The target was a DUF2795 domain-containing protein from Microbacterium: MRHHSPHTSTLESAAHERLLGTLRSIDYPATKDDLLRIAVLDHLEVPTIDAIHELPTRDYHGISEVLKEIALD

The starting binder was an antibody Fv: VH: EVQLVESGGGLVQPGGSLRLSCAASGFTLSDFNMHWVRQAPGKGLEWVASIQFDLGTTYYADSVKGRFTISADTSKNTAYLQMNSLRAEDTAVYYCARLAIGGAFDYWGQGTLVTVSS VL: DIQMTQSPSSLSASVGDRVTITCRASQSILDFLAWYQQKPGKAPKLLIYSASTLQSGVPSRFSGSRSGTDFTLTISSLQPEDFATYYCQQYDSSPKTFGQGTKVEIK

Co-folded model of the target and the binder:
């Protein structure tokens, strides 16, 4: 996908910042379902919600643990 | 103006109970995660418990699990910490703190002193 | 649990000095670190969040930085009101944990 090349586009940067805002706003441990629920409540972008759906089903104990697993195309 | 005011501290014997209150004003309590953090005299800060309203979850430090319960009455805009089976090592100033959207504690109350002494 | 090792435990400094306090996390916490100031008998006050972002109303002489798991609070020119105890705190993972504190005293 031609459009995929720059990971740091202004639109992708805004989506990333909103994801960080959501992840900072909750307490851990959090399940995948917890992450999905809060992402929907915060109205995160569809690609972000799709990336959360792809996470392994388990408890996440911190923000960096979620980020490590999220969103590789 | 955002304010948090703790109350309910005092002197109690080991094995006793206290309930702390954290009255919030200037914001709606249930819009934020609320935390209790304690500080033993002359010591550092220790996180104790939190309540997350959006998900309906509560969390506890291992040192207090099974003995302390965090709760809230949203109609009174007040959070609580019920402390049971108190021990000498629970002696501390207890602060309530609000979790900012940025993830740090942006507002703290003045603290209430709990002394557990036989 | 993520341990936060703060150094030094205390320091003596004069008004006008540059003061540096460090905090090391026991594992990666990215930028999810805050600095607090606490004066005797008072609640902690948030100075810095996200490792380097100043909280509203905090003087610009305060700054924070990260290199890997090492975090630094710098006061570029110490003022009389800056004599206090400073705490770092990680908010990446549960439980949230604090450094043991650094007391900044008048020389």
């Amino acid at each position: 996908m031609r459009h995929h090349s720059p990971h740091t586009s202004t639109l992708e940067s805004a989506a990333h910042e909103r994801l960080l805002g959501t992840l900072r706003s909750i307490d851990y441990p959090a399940t995948k379902d917890d992450l999905l629920r809060i992402a929907v409540l915060d109205h995160l972008e569809v690609p972000t919600i799709d990336a959360i759906h792809e996470l392994p089903t388990r408890d996440y104990h911190g923000i960096s643990e979620v980020l490590k697993e999220i969103a590789l195309d | 103006e955002v304010q948090l005011v703790e109350s309910g501290g005092g002197l109690v014997q080991p094995g006793g109970s206290l309930r702390l209150s954290c009255a919030a004003s200037g914001f709606t309590l249930s819009d934020f995660n609320m935390h209790w953090v304690r500080q033993a005299p002359g010591k550092g800060l220790e996180w104790v418990a939190s309540i997350q309203f959006d998900l309906g979850t509560t969390y506890y430090a291992d040192s207090v699990k099974g003995r302390f319960t965090i709760s809230a009455d949203t109609s009174k805009n007040t959070a609580y910490l019920q402390m049971n089976s108190l021990r000498a090592e629970d002696t501390a100033v207890y602060y309530c703190a609000r979790l900012a959207i940025g993830g740090a504690f942006d507002y703290w109350g003045q603290g209430t002193l709990v002394t557990v002494s036989s | 649990d993520i341990q936060m090792t703060q150094s030094p435990s205390s320091l003596s400094a004069s008004v006008g000095d540059r003061v540096t306090i460090t905090c090391r996390a026991s594992q990666s916490i990215l930028d999810f670190l805050a600095w607090y100031q606490q004066k005797p008998g008072k609640a902690p006050k948030l100075l810095i969040y996200s490792a380097s972002t100043l909280q509203s109303g905090v003087p610009s002489r305060f700054s924070g930085s990260r290199s890997g798991t090492d975090f630094t609070l710098t006061i570029s020119s110490l003022q009389p009101e800056d004599f206090a105890t400073y705490y770092c705190q990680q908010y990446d993972s549960s439980p949230k944990t604090f450094g043991q504190g650094t007391k900044v005293e008048i020389k």

The site centred on the target's I26–P29 loop, whose D27 formed hydrogen bonds with heavy N33, H35 and S50. The heavy chain also met helical target residues D34, R37 and I38, while the light chain covered R24, I63, S64 and L67.

Binder residues are labelled heavy or light and numbered sequentially along each chain; unlabelled residues are the target's. All structures and binding changes were computed, not measured. Each variant was built on the baseline, the best design up to that point.

## Variant 1

Heavy I101Y replaced an isoleucine that grazed G21 and R24, and light L30S a leucine resting on S64. The prediction placed the pair above the starting design, making it the baseline. The tyrosine lay against G21 and S25, heavy G102 gained a backbone hydrogen bond to R24, and the serine hardly reached S64. The ring may have covered the small target residues better, though neither substitution was tested alone.

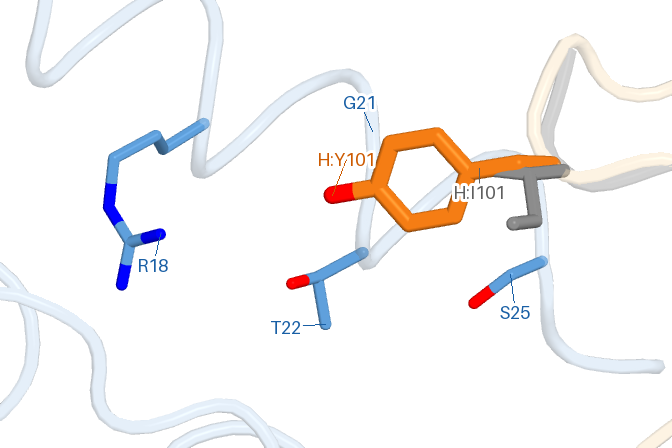
Heavy I101Y (old side chain gray, new orange) with target R18, G21, T22 and S25 (blue). Here and below, any dashes link polar atoms that lie close in one sampled model; the text counts only contacts that most of the models share.

## Variant 2

Heavy L55D changed a leucine touching D34, R37 and I38, while light F32A removed a ring contacting L20, R24, I63 and L67. Predicted binding strength was far lower than the baseline's. The aspartate formed a salt bridge with R37 but sat near negative D34, and the alanine only brushed I63. Both repulsion and lost hydrophobic packing probably contributed.

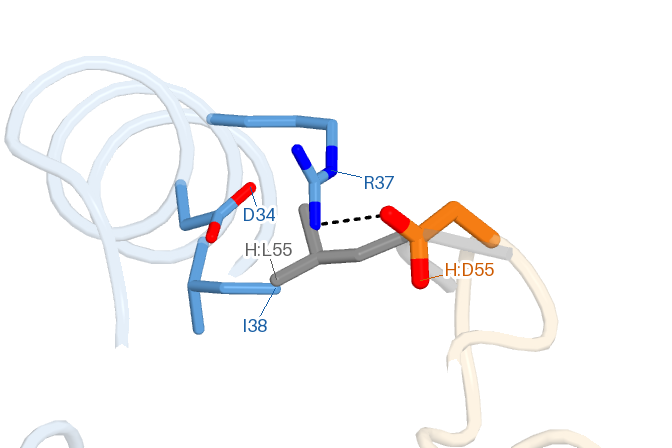
Heavy L55D with target D34, R37 and I38.

## Variant 3

Heavy Y101G removed the ring over G21 and S25, and heavy G103L enlarged a glycine that skimmed R24. The computed effect on binding was strongly detrimental. No reliable pose emerged, so lost packing and a crowded loop were only possible explanations.

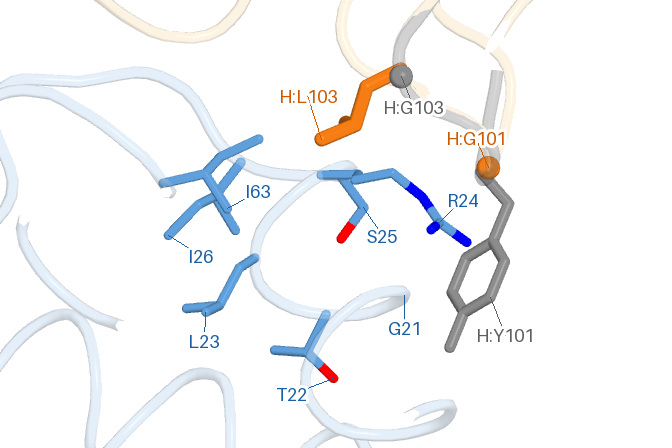
Heavy Y101G and heavy G103L, overlaid on the earlier pose, with target G21, R24 and S25.

## Variant 4

Heavy Y101K replaced the same tyrosine, and light F32S the phenylalanine against L20, R24, I63 and L67. Affinity was estimated to be far below the baseline's. The pose was too uncertain to interpret, although flexible or small polar side chains would plausibly cover less surface than the two rings.

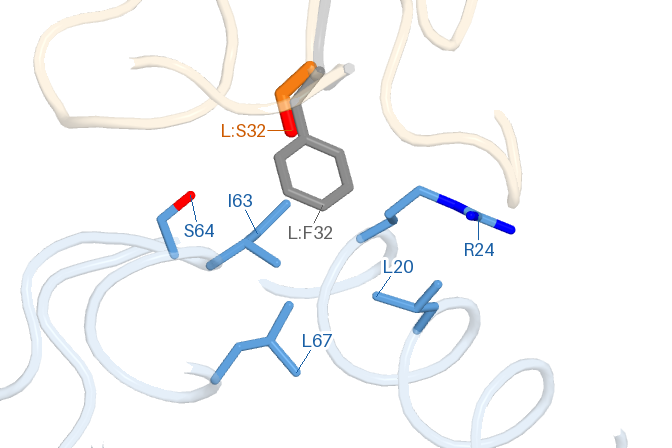
Light F32S, overlaid on the earlier pose, with target L20, R24, I63 and L67.

## Variant 5

Light D92E lengthened an aspartate hydrogen-bonded to S64 and the I63 backbone. With it applied, predicted binding was greatly reduced. Glutamate kept those bonds and added packing, but light S94 lost its backbone bond to H61, and heavy H35 its bond to D27. The extra methylene may have nudged the wider interface out of register.

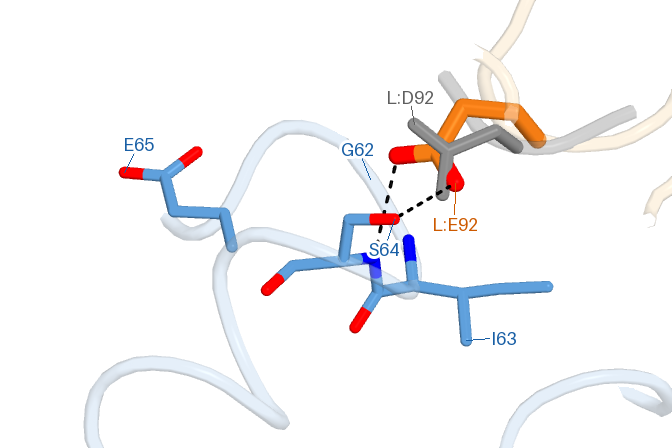
Light D92E with target G62, I63 and S64.

## Variant 6

Light K96R exchanged a lysine that scarcely reached D27. The calculation ranked this variant above the baseline, and it was carried forward. Arginine formed a salt bridge with D27, probably because its longer reach and broad guanidinium group suited the carboxylate's position.

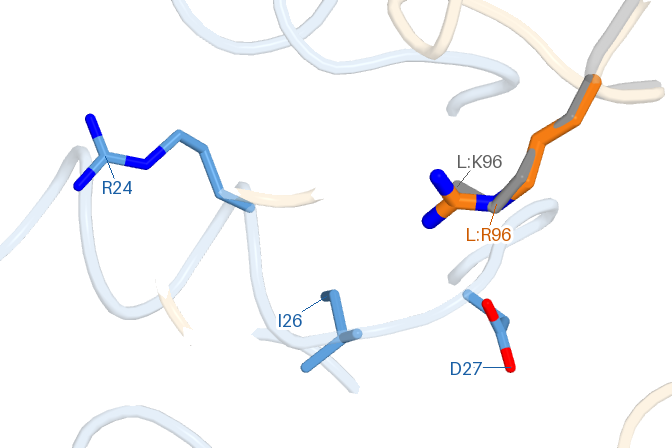
Light K96R with target R24, I26 and D27.

## Variant 7

Heavy G102N, at a glycine grazing R24, accompanied light D92E, at the aspartate bonded to I63 and S64. Modelled binding seemed weaker than the baseline's. The asparagine's backbone bonded to R24, but heavy N33 and H35 lost their bonds to D27, and light S94 its bond to H61. Those losses apparently outweighed the gains.

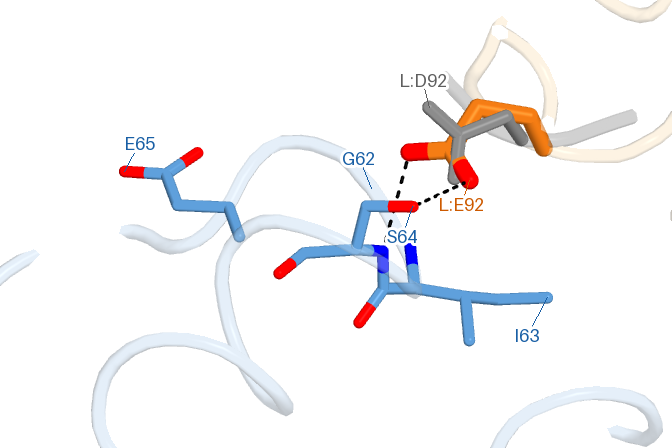
Light D92E beside target G62 through E65.

## Variant 8

Light D92E alone altered the same contact with I63 and S64, with light R96 in place. Its predicted effect was strongly unfavorable. The same bonds to D27 and H61 disappeared, again suggesting that length mattered even with charge conserved. The milder decline in variant 7 hinted that heavy G102N had partly compensated there.

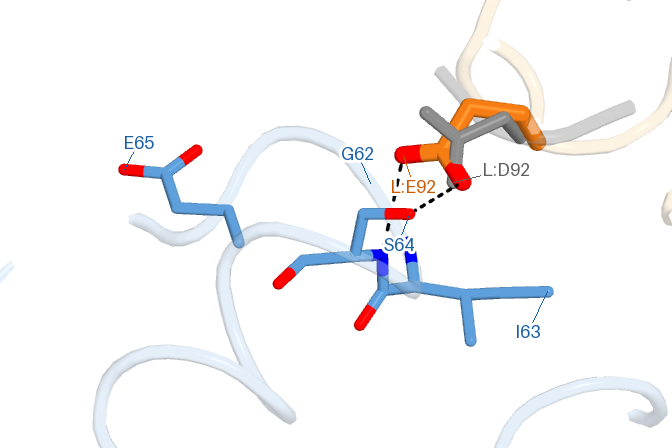
Light D92E near target G62, I63, S64 and E65.

## Variant 9

Heavy S50D replaced a serine hydrogen-bonded to D27. Estimated affinity fell far below that of the baseline. Two carboxylates now sat close together, and heavy N33, H35 and Q52 all lost hydrogen bonds to D27. Repulsion likely disrupted the surrounding network.

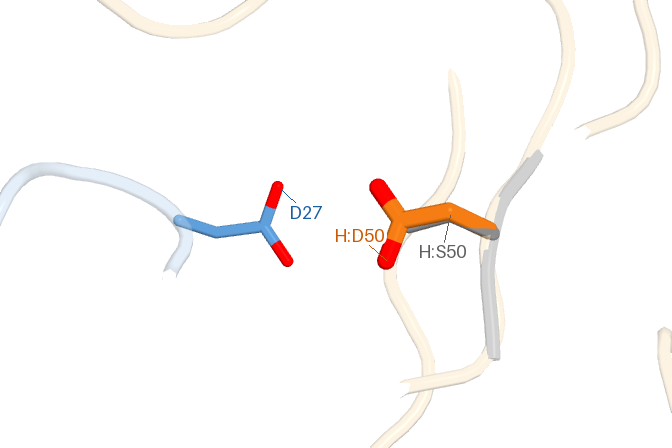
Heavy S50D with target D27, the old binder overlaid on the new pose.

## Variant 10

Heavy G103L added bulk at a glycine skimming R24, and light F32D put an acid in place of the ring against R24 and I63. With both applied, computed binding dropped sharply. No dependable pose was available to explain this, though a carboxylate would be a poor partner for nonpolar I63.

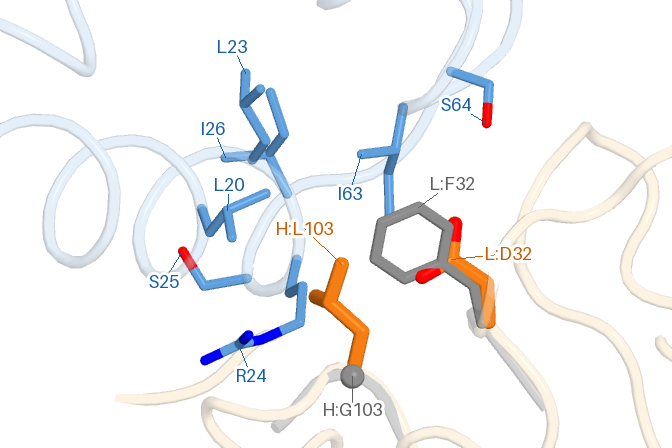
Light F32D and heavy G103L, overlaid on the earlier pose, with target R24, S25 and I63.

## Variant 11

Heavy G102D changed a glycine in marginal contact with R24. The prediction put it about level with the baseline, which was retained. Aspartate also hardly touched R24, suggesting that an opposite charge offered little without the geometry for a salt bridge.

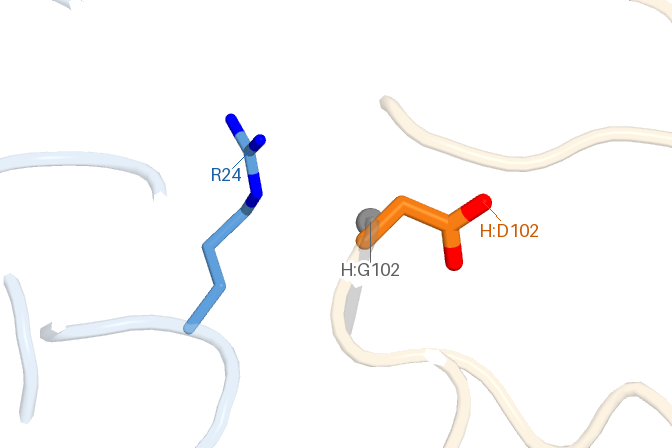
Heavy G102D with target R24.

## Variant 12

Heavy D54R reversed a charge lying against I38 and L41, and heavy G102N replaced the glycine near R24. Predicted binding strength was higher, and the pair became the baseline. Arginine kept contact with I38, hydrogen-bonded to S25 and formed a salt bridge with D42, while heavy Y101 gained a bond to the T22 backbone. The asparagine only grazed R24. Better charge matching was a plausible reason, but either substitution could have contributed.

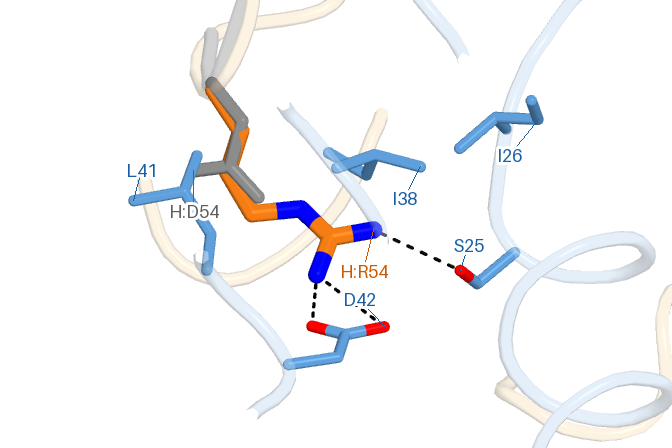
Heavy D54R with target S25, I38, L41 and D42.

## Variant 13

Heavy R54Y replaced the arginine contacting S25, I38 and D42, while light R96K reverted the one paired with D27. The modelled effect on binding was detrimental. Tyrosine rested on I38 and L41, and lysine scarcely reached D27. That packing apparently could not repay the loss of both salt bridges.

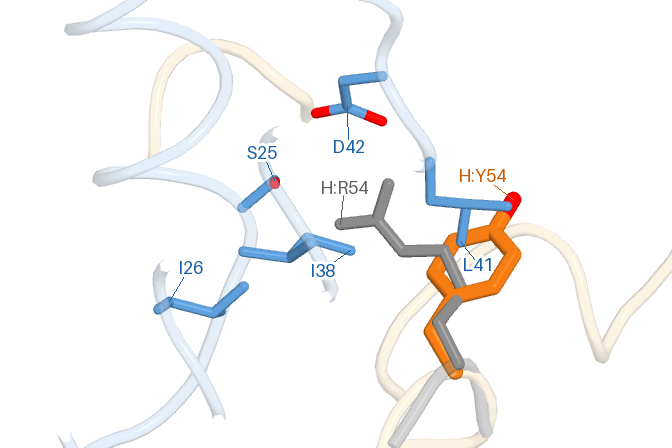
Heavy R54Y with target S25, I38, L41 and D42.

## Variant 14

Heavy S50T added a methyl group to the serine bonded to D27, and heavy G103L enlarged the glycine beside R24. Affinity was estimated to be much lower than the baseline's. Threonine touched D27 without the hydrogen bond, leucine pressed against R24 and S25, and heavy Y59 lost packing with D27 and Y28. Bulk at either position may have shifted the fit against the target loop.

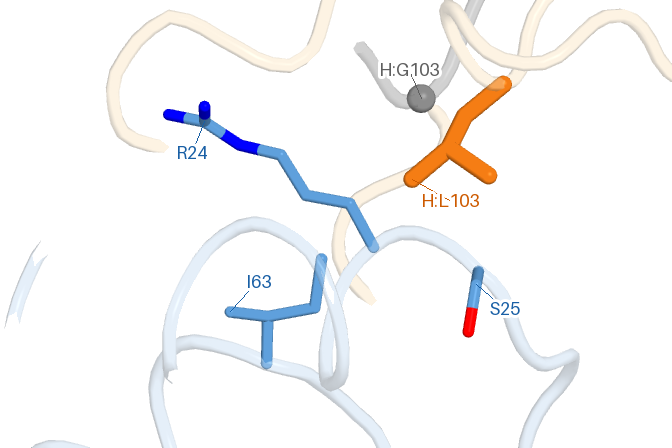
Heavy G103L with target R24, S25 and I63.

## Variant 15

Heavy N33K replaced an asparagine hydrogen-bonded to D27. With lysine there, binding was expected to be greatly reduced. A salt bridge to D27 formed, but heavy H35 and S50 lost their bonds to it. The long side chain probably disturbed a carboxylate that already had a charged partner in light R96.

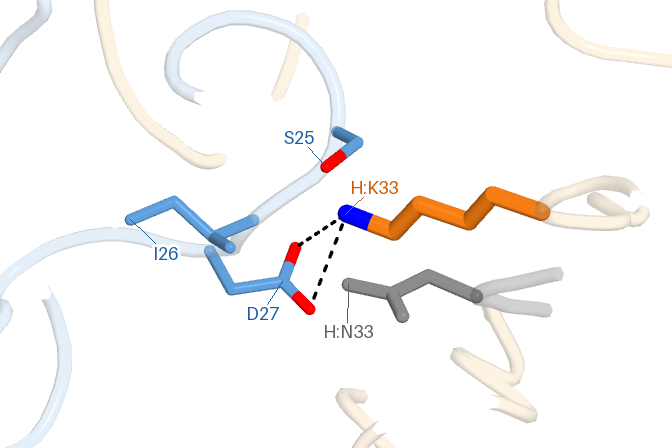
Heavy N33K with target S25, I26 and D27.

## Variant 16

Heavy Y59L replaced a tyrosine that spanned D27, Y28 and P29 and bonded to the P29 backbone; heavy L99I reshaped a leucine touching S25. The calculation placed the pair below the baseline. The new leucine reached only D27, the isoleucine merely brushed R24 and S25, and heavy N33 and H35 lost their D27 bonds. Poorer coverage of the loop was a likely cause.

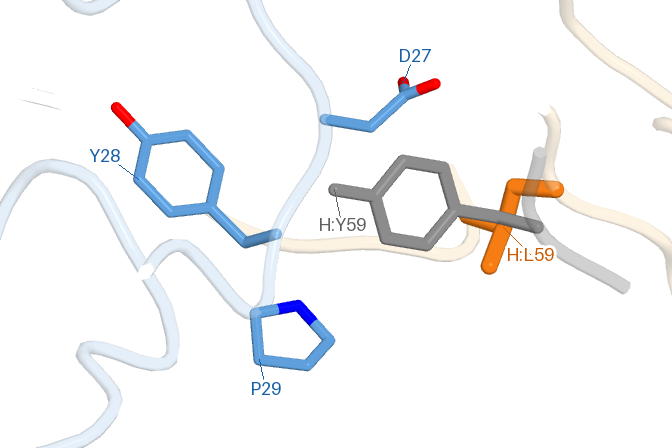
Heavy Y59L with target D27, Y28 and P29.

## Variant 17

Heavy R54W replaced the arginine engaging S25, I38 and D42, and heavy L55M the leucine against D34, R37 and I38. Computed binding appeared weaker than the baseline's. Tryptophan spread across I26, D34, R37, I38 and L41, while methionine touched only D34. The broad ring seemingly did not make up for arginine's polar bonds and leucine's fit.

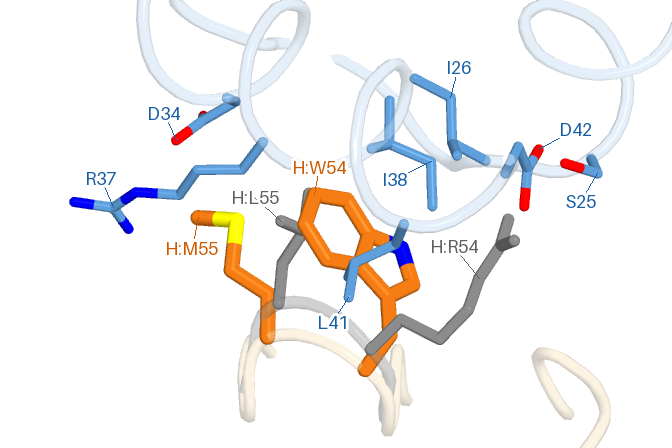
Heavy R54W and heavy L55M with target D34, R37, I38, L41 and D42.

## The resulting design

The best design was variant 12, carrying heavy D54R, I101Y and G102N with light L30S and K96R. It was predicted to bind far better than the start, with a confidently modelled interface.

Its sequence was: VH: EVQLVESGGGLVQPGGSLRLSCAASGFTLSDFNMHWVRQAPGKGLEWVASIQFRLGTTYYADSVKGRFTISADTSKNTAYLQMNSLRAEDTAVYYCARLAYNGAFDYWGQGTLVTVSS VL: DIQMTQSPSSLSASVGDRVTITCRASQSISDFLAWYQQKPGKAPKLLIYSASTLQSGVPSRFSGSRSGTDFTLTISSLQPEDFATYYCQQYDSSPRTFGQGTKVEIK

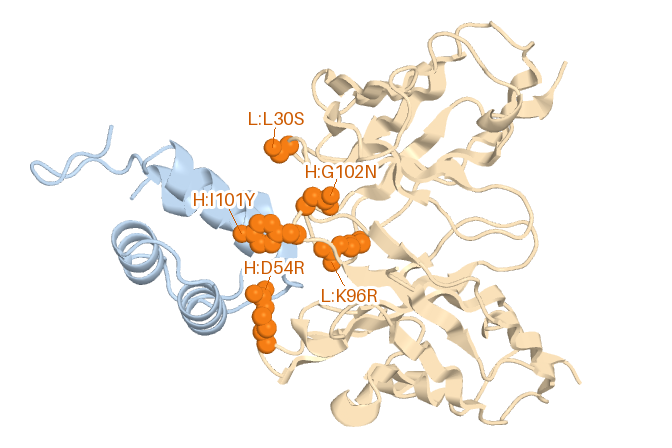
The final complex, with the target pale blue, the binder pale orange and substituted side chains as orange spheres.

The predictions favored surrounding target D27 with compact hydrogen-bond donors at heavy N33, H35 and S50, plus arginine at light 96. Around that centre, the preferred designs had aromatic rings at heavy 59 against D27–P29, heavy 101 over G21 and S25, and light 32 against R24 and I63. They also had arginine at heavy 54 reaching D42, leucine at heavy 55 against D34, R37 and I38, and a short aspartate at light 92 beside S64. Support for the rings and for heavy 54 and 55 came only from paired substitutions.

The predictions argued against acids facing D27 or D34, lysine at heavy 33 and glutamate at light 92. Leucine at heavy 103 also fared poorly, though it was never tried alone. A new salt bridge or extra packing generally did not help when it cost the hydrogen bonds around D27.